Reshaping a nanobody's interface with a GNAT acetyltransferase

The target, a GNAT family acetyltransferase from Vibrionaceae: MPIQPIVETTWLEILSLQEKAYLLVEPESLDVLRDKWLRSPSSCFIYRDGEQLMGYLLAHAWNKDRPPKLFQKLPEATNGNIMFLHDLAVADAALGKGIGSKLINHLVKVSALSGYKKIRLVAVQNSRLFWQKHGFTPVDISVCESYGSDARLMQREILV

The starting nanobody: EVQLVESGGGLVQPGGSLTLSCAASGSSLVNYDLAWYRQAPGKKRELVAGITGGGSLKYMDSVKGRFTISRDNAKNSVYLQMNSLRAEDTAVYYCAAQIAGLIKSAYWGQGTLVTVSS

Predicted structure:
């Protein structure tokens, strides 16, 4: 019930949450974010508490060792056995309520049911313990400089 | 869990100065990115000044040379020194903190009102 799909009207609320969740960096444009949703709508979802949007997660299929480039639409062919977690944001009212973890756990469930082999994401080094608690381990593959110099590719195997 | 409390807002004449303070509790702000935002009535919230965990500074163009952001890790606080204030600086000012690389989420204070009026 609290986790719901994204529909066209959801994007106004997502953009509003995003403005508060991105502090010193610009988020990607709506057009870029909607491209990821339109290609993989079943792996993009929100957490809603009553009428309030508390968080969102955007993930999409991927087929390459290197992560997708930021600030661009996805390349034409992305089908593969990797679920790439692109964006995860929560409202400040949701902090300390485990909503980020609930969104992550739902992605794991959706990915397993859909036959993906692994989930990947790019994290900075000081968030490594958080992602390790969610079953992610580092991958020794370089990431694009647009992710930042301390960014690290991480993955979680999906065991069926 | 970080809680942020702003103080130091008030009424000031054009050309005056004001220092905003933001005190944090619950966790050390060491390695956080810190920012001051402001929102005037009917306008979008905008970044005023920021300081990264590594010490890099950002300022919006209209405040460069007039405003200075600083942090004091021993007092677990961030400051905004505002000089040469103008009527267009009137807004509610918010302190925000985010640890780099976590789930995209920021802690926000409740805000402090700055009014620049003759």
């Amino acid at each position: 019930m609290p986790i719901q799909p994204i529909v066209e009207t959801t994007w106004l609320e997502i953009l509003s949450l995003q403005e508060k969740a991105y502090l010193l960096v610009e988020p990607e444009s709506l057009d870029v974010l909607r491209d990821k949703w339109l290609r993989s709508p079943s792996s993009c979802f929100i957490y809603r508490d009553g009428e309030q949007l508390m968080g969102y997660l955007l993930a999409h299929a991927w087929n390459k060792d290197r992560p997708p480039k930021l600030f661009q639409k996805l390349p034409e062919a992305t089908n593969g056995n990797i679920m790439f977690l692109h964006d995860l944001a929560v409202a400040d009212a949701a902090l300390g309520k485990g909503i980020g973890s609930k969104l992550i756990n739902h992605l794991v469930k959706v990915s397993a049911l859909s036959g993906y082999k692994k989930i990947r994401l790019v994290a900075v080094q000081n968030s490594r313990l958080f992602w390790q608690k969610h079953g992610f381990t580092p991958v020794d593959i370089s990431v694009c400089e647009s992710y930042g110099s301390d960014a690290r590719l991480m993955q979680r195997e999906i065991l069926v | 869990e970080v809680q942020l409390v702003e103080s130091g807002g008030g009424l000031v004449q054009p050309g005056g100065s004001l220092t905003l303070s933001c005190a944090a509790s619950g966790s050390s702000l060491v390695n956080y990115d810190l920012a001051w935002y402001r929102q005037a009535p009917g306008k979008k919230r905008e970044l005023v000044a920021g300081i990264t965990g590594g010490g890099s500074l950002k300022y919006m163009d209209s405040v460069k040379g007039r405003f200075t952001i600083s942090r004091d890790n021993a007092k677990n606080s961030v400051y905004l020194q505002m000089n040469s204030l103008r009527a267009e600086d009137t807004a509610v000012y918010y302190c925000a903190a985010q640890i780099a690389g976590l789930i995209k989420s920021a802690y926000w204070g409740q805000g402090t009102l700055v009014t620049v009026s003759s």

The site has two main parts. Target loop residues L23 and L24 lie against the nanobody's framework and neighbouring binding loops (CDRs). Nearby, CDR3 runs along the target strand from L88 to V90 and reaches F130 on a target helix. Both chains are numbered sequentially, without an antibody scheme.

All structures and outcomes here are computed predictions, and none has been checked by experiment. Each candidate mutates the running best, initially the starting nanobody, and only improvements are carried forward.

1. The first candidate pairs A96->V with A100->W in CDR3. A96 rests against target L23, and the backbone of A100 hydrogen-bonds to target N126. The result is a much poorer predicted binder, with no reliable placement on the target. Either larger side chain could be crowding the interface.

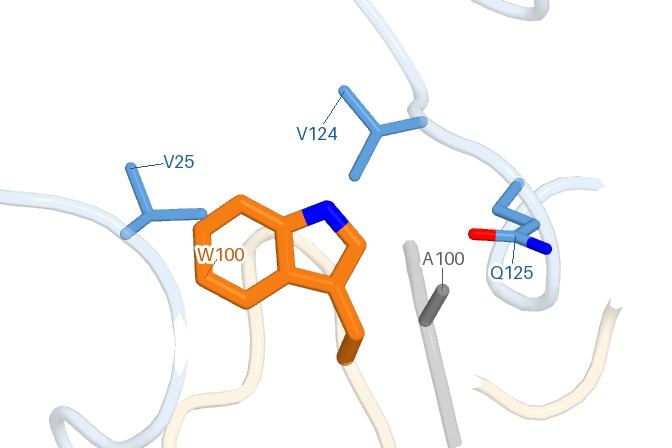
A100->W near target V25, V124 and Q125, with the old side chain gray, the new one orange and target residues blue. These views use one predicted model apiece and draw its polar contacts as dashes; the text goes by what most predictions agree on, which may be fewer bonds.

2. I103->F changes a CDR3 residue nestled among target L88, A89, V90, G100 and F130. The modelled interaction stays about the same. Phenylalanine keeps these partners except A89, suggesting that this hydrophobic pocket has room for a ring.

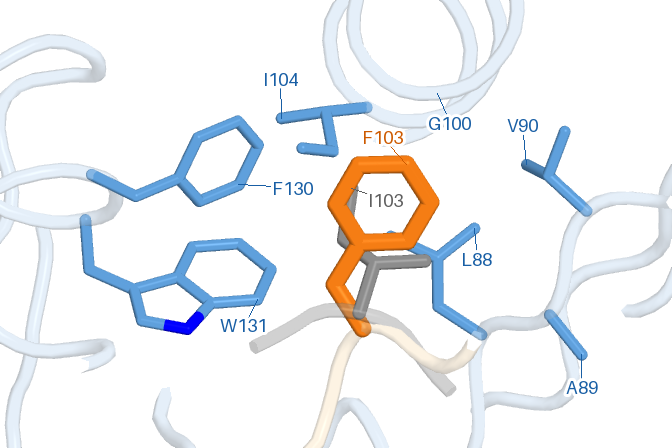
I103->F among target L88, A89, V90, G100 and F130.

3. D33->Y in CDR1 comes with K58->L in CDR2. D33 lies against target L24, while K58 hydrogen-bonds to that leucine's backbone. This candidate is far inferior by the score, and its binding geometry is uncertain. Added bulk, the loss of a hydrogen-bond donor, or both may be responsible.

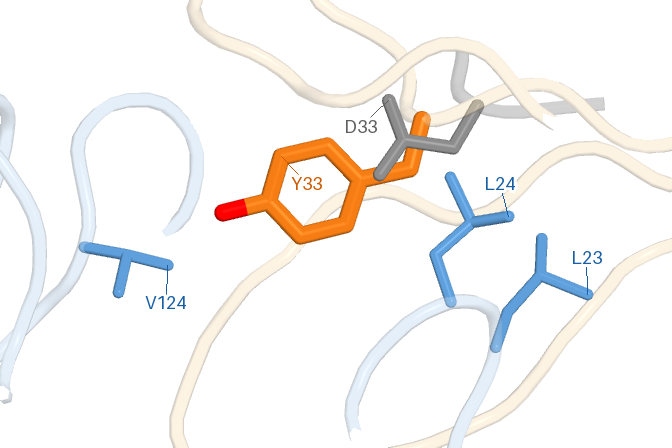
D33->Y beside target L23, L24 and V124.

4. T52->E puts a negative charge at a CDR2 position that only grazes target L24. Predicted binding is essentially unchanged. Glutamate makes equally little contact, which probably explains the tolerance.

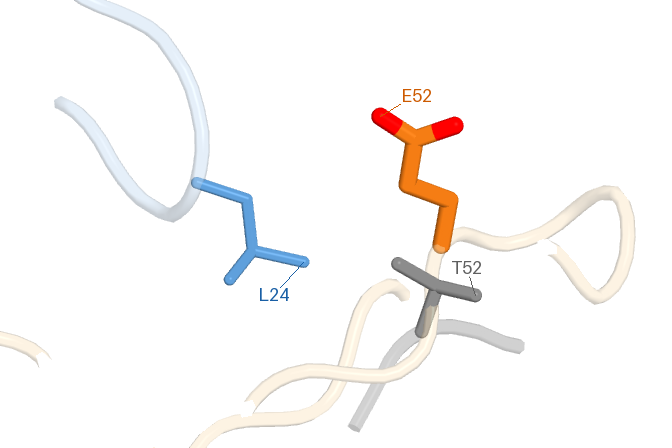
T52->E near target L24.

5. I103->L and K104->F alter neighbours in CDR3. I103 occupies the pocket, while K104 touches target Y22 and A89 and pairs its backbone with those of target L88 and V90. The candidate is about level by the score. L103 retains only target L88, whereas F104 adds packing against target D87 and L88 but loses the hydrogen bond to L88. Gains and losses may cancel.

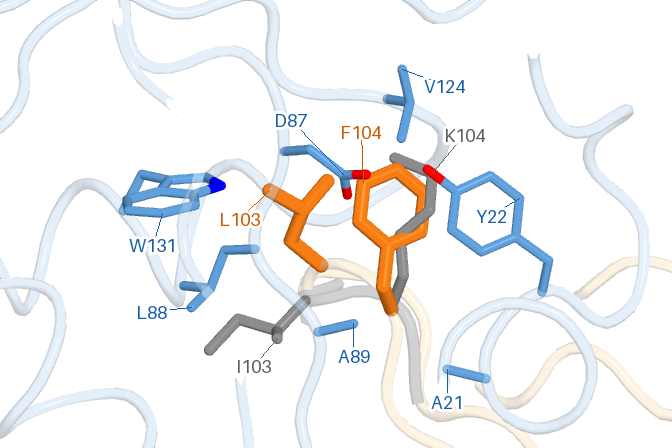
I103->L and K104->F with target Y22, D87, L88 and A89.

6. K104->V changes the same strand-pairing residue, and S105->A removes the hydroxyl from a serine that touches target V90 and hydrogen-bonds to its backbone. The modelled interaction gets weaker. There is no dependable structure to explain why, though a branched valine might fit less well than flexible lysine.

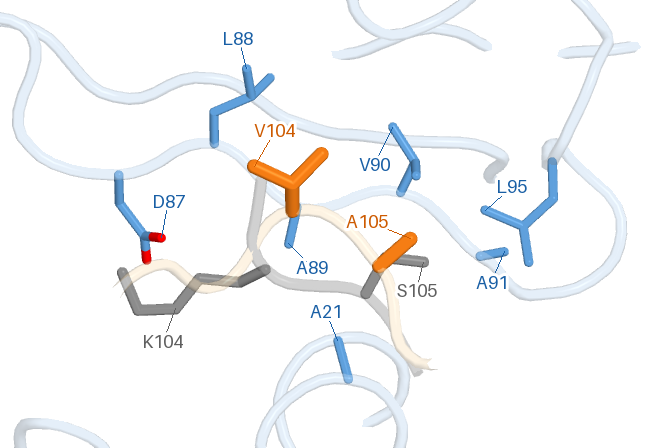
K104->V and S105->A near target A21, L88, A89, V90 and L95.

7. S105->K and A106->D introduce charges where small residues meet target V90 and L23, respectively. This makes a far poorer predicted binder, whose position on the target is unresolved. Burying charges against these nonpolar side chains is probably costly.

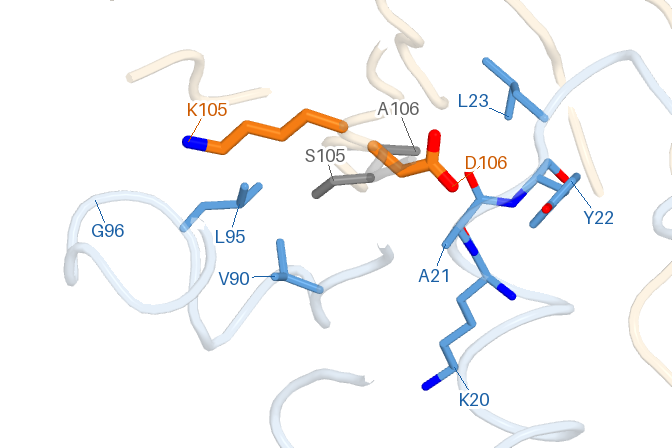
S105->K and A106->D, overlaid on the earlier design's pose, near target L23, V90 and L95.

8. I103->P is combined with S105->A, replacing the pocket isoleucine and the serine bonded to target V90. The modelled interaction gets stronger, and this becomes the running best. P103 contacts target L88 and F130, A105 only skims the surface, and binder L102 gains packing and a backbone hydrogen bond with target W131. Proline may favor a useful loop shape, but the two mutations cannot be credited separately.

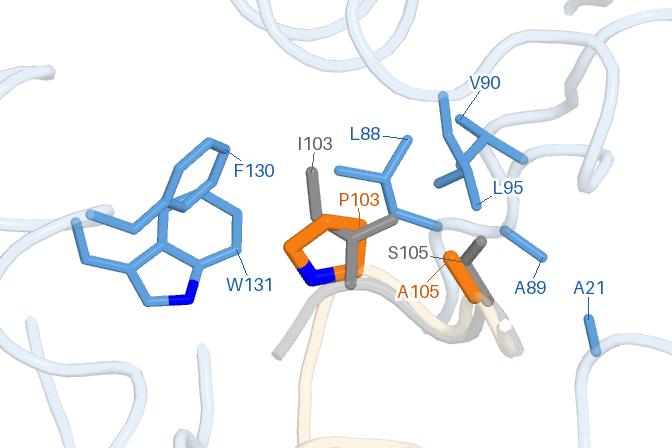
I103->P and S105->A with target L88, V90, L95, F130 and W131.

9. A100->G trims a residue that now brushes target V124 and S127, while P103->R replaces the proline against target L88 and F130. By the score, the pair is greatly inferior, and no convincing complex emerges. Arginine's charge may suit the pocket badly, and glycine may loosen the loop.

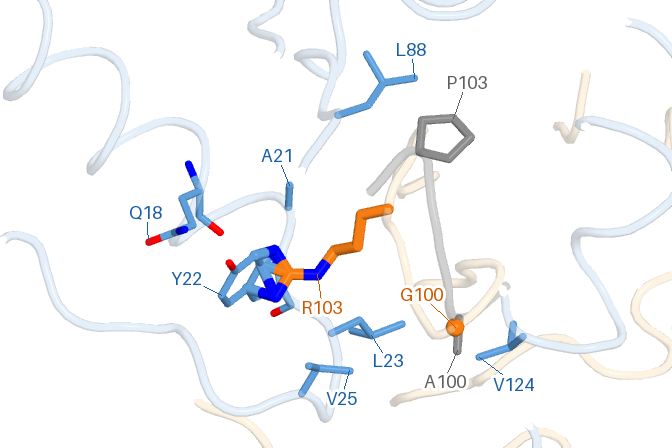
A100->G and P103->R with target A21, Y22, L88 and V124.

10. A96->V now appears alone, enlarging the alanine against target L23. The modelled interaction gets much weaker, leaving no trustworthy bound arrangement. Space beside L23 seems too tight for valine. This could also account for the first candidate's result, so the effect of A100->W remains unknown.

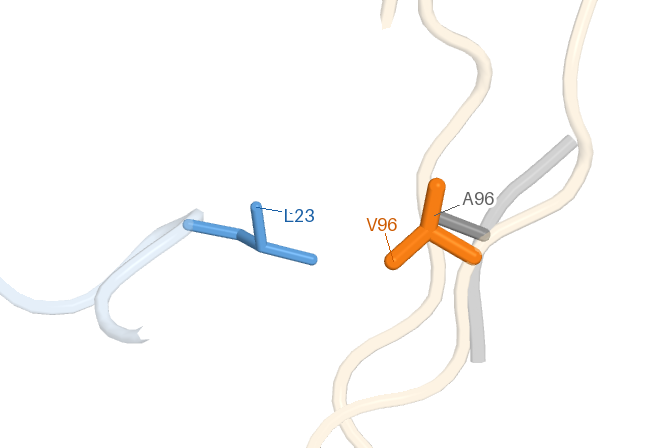
A96->V beside target L23.

11. K58->M removes the charge from a lysine that, in the running best, only lightly touches target L24. Predicted binding holds about steady. Methionine settles against L24, but the added nonpolar contact apparently brings no net benefit.

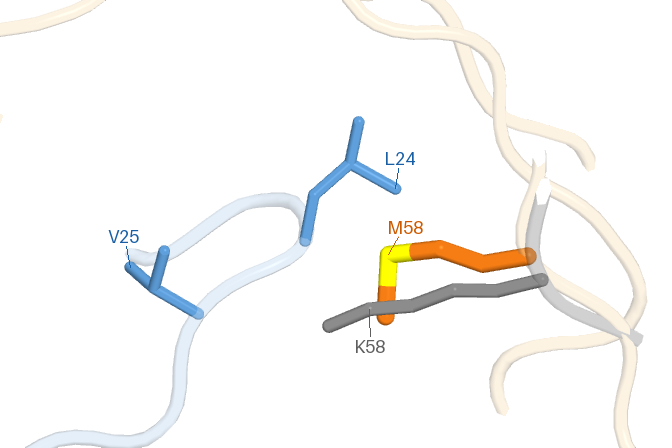
K58->M near target L24 and V25.

12. K104->P replaces a residue that contacts target A21, Y22 and A89 and shares backbone hydrogen bonds with target L88 and V90. The candidate is a poorer predicted binder and cannot be placed with confidence. Proline has no backbone NH to donate, so it probably disrupts the strand pairing.

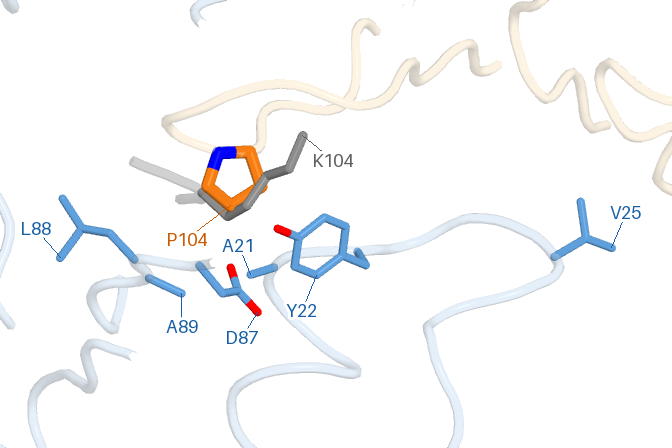
K104->P among target A21, Y22, L88 and A89.

13. I51->Q and T52->E change adjacent CDR2 residues, both at the fringe of target L24. This candidate is superior by the score, and both mutations are carried forward. The new side chains remain peripheral, but framework Y37 gains a hydrogen bond to the backbone of target L23, suggesting an indirect shift in fit. T52->E alone was neutral earlier, but in a different background, so the credit stays with the pair.

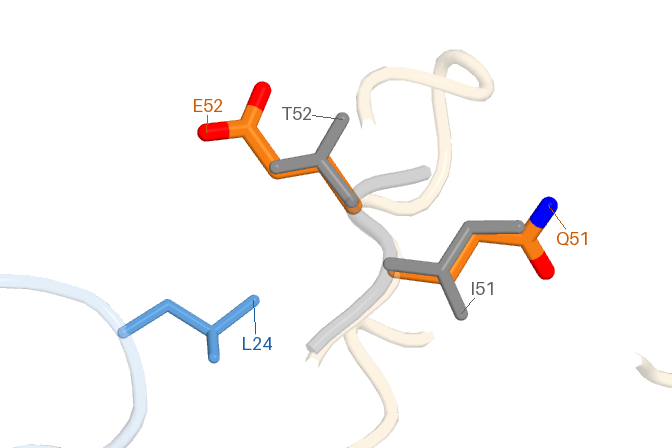
I51->Q and T52->E near target L24.

14. P103->A exchanges the ring touching target L88 and F130 for a methyl group. The modelled interaction becomes far weaker. Alanine reaches only L88. Although binder A105 gains contact with target L95, hydrogen bonds from binder N31 to target N126 and binder Y37 to target L23 disappear, as does binder L102's contact with target D87. An emptier pocket and a looser loop may unsettle the wider interface.

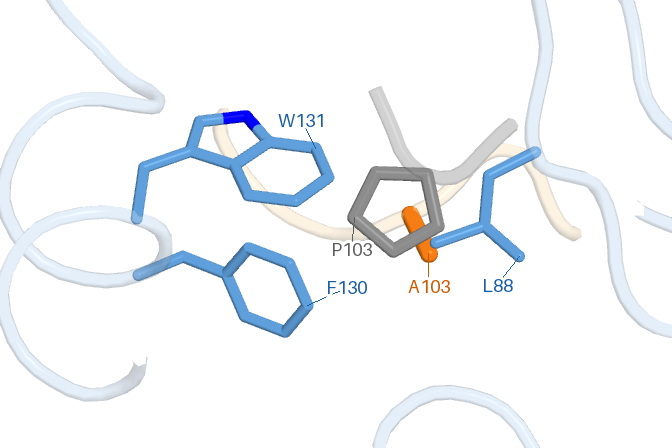
P103->A with target L88, F130 and W131.

15. P103->F gives the same position, against target L88 and F130, an aromatic side chain. It yields a better predicted binder and the new running best. F103 also reaches target V90 and G100. Binder L102 loses its hydrogen bond to target W131 but gains contact with target L85 and H86, and binder N31 packs against target N126. Fuller packing is the likely reason, although phenylalanine merely matched isoleucine in the starting design.

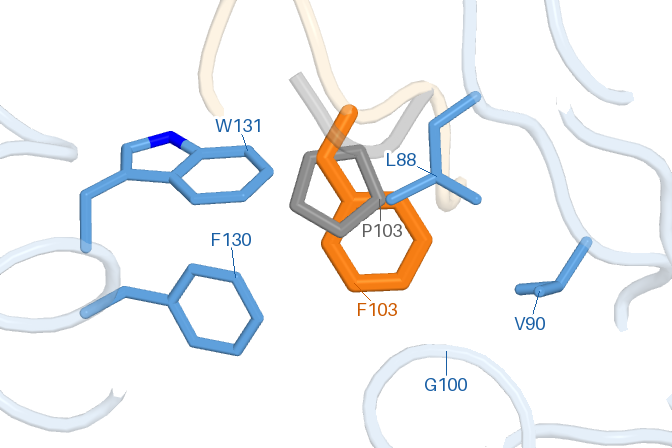
P103->F among target L88, V90, G100, F130 and W131.

16. E52->T and F103->P restore earlier residues, one at the edge of target L24 and one in the pocket. The combination is far inferior by the score. Proline touches target L88, F130 and W131 but misses V90 and G100. Binder L102 regains its hydrogen bond to W131 while losing target L85, H86 and L121. Reduced packing plausibly outweighs that bond, though E52->T may contribute.

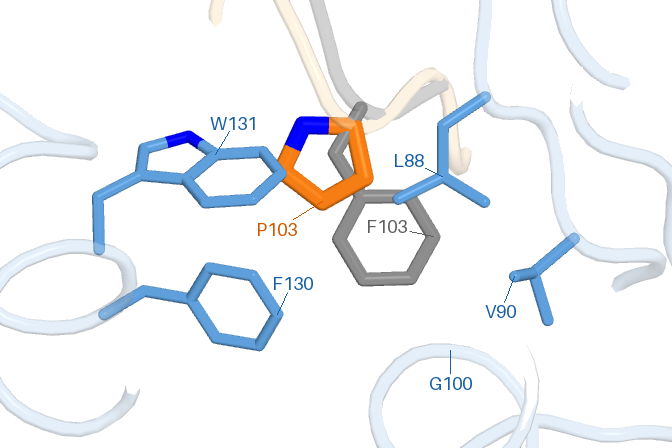
F103->P among target L88, V90, G100, F130 and W131.

17. K58->S shortens a lysine that again hydrogen-bonds to the backbone of target L24, and F103->S replaces the ring in the pocket. The modelled interaction weakens sharply, with no well-defined complex. A small polar residue probably serves the pocket poorly, but its effect is not isolated.

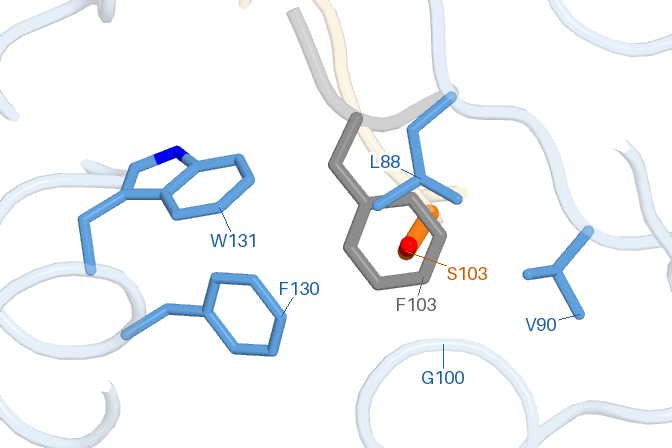
F103->S with target L88, V90, G100, F130 and W131.

18. D33->F substitutes an aromatic ring for the aspartate lying against target L24. This is a much poorer predicted binder, and its contacts cannot be reliably assigned. Together with the earlier candidate containing D33->Y, it suggests that a large ring does not fit here, even beside a leucine.

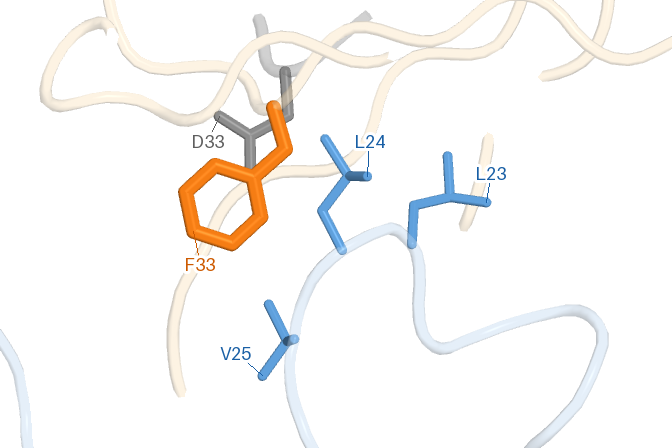
D33->F beside target L23, L24 and V25.

The best design overall is candidate 15, a far better predicted binder than the start, with a confidently modelled interface. It differs from the start by I51->Q, T52->E, I103->F and S105->A.

Its sequence: EVQLVESGGGLVQPGGSLTLSCAASGSSLVNYDLAWYRQAPGKKRELVAGQEGGGSLKYMDSVKGRFTISRDNAKNSVYLQMNSLRAEDTAVYYCAAQIAGLFKAAYWGQGTLVTVSS

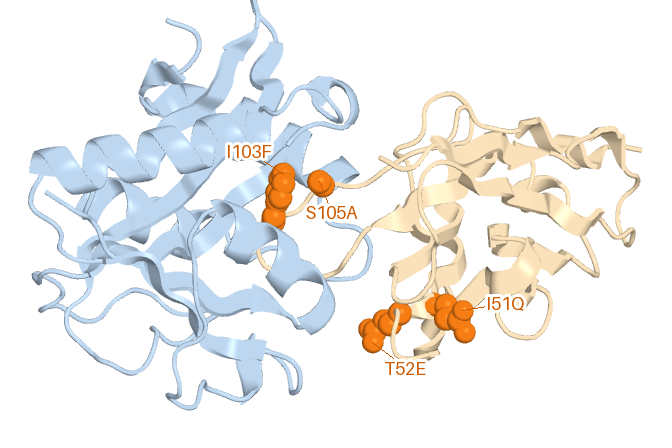
The final complex, with the target pale blue, the binder pale orange and side chains that differ from the start as orange spheres.

Against this target, the predictions favor a CDR3 that combines hydrophobic packing with backbone pairing. Binder position 103 does best with a substantial nonpolar side chain, such as phenylalanine, among target L88, V90, G100 and F130. Beside it, binder L102 covers target L85 to D87, L121 and W131, and position 104 needs a backbone able to pair with the target strand. Alanine at 103 and proline at 104 are disfavored. So, on evidence from paired mutations only, are arginine or serine at 103 and charges at 105 and 106.

Around target L23 and L24, the predictions favor preserving the close fit, with a small alanine at binder 96 and a compact residue rather than an aromatic ring at 33. Binder Y37, K58, Q98 and W108 supply hydrogen bonds to the target backbone in this region, although methionine is tolerated at 58. At the rim, the polar pair Q51 and E52 is favored, apparently through an indirect effect on fit.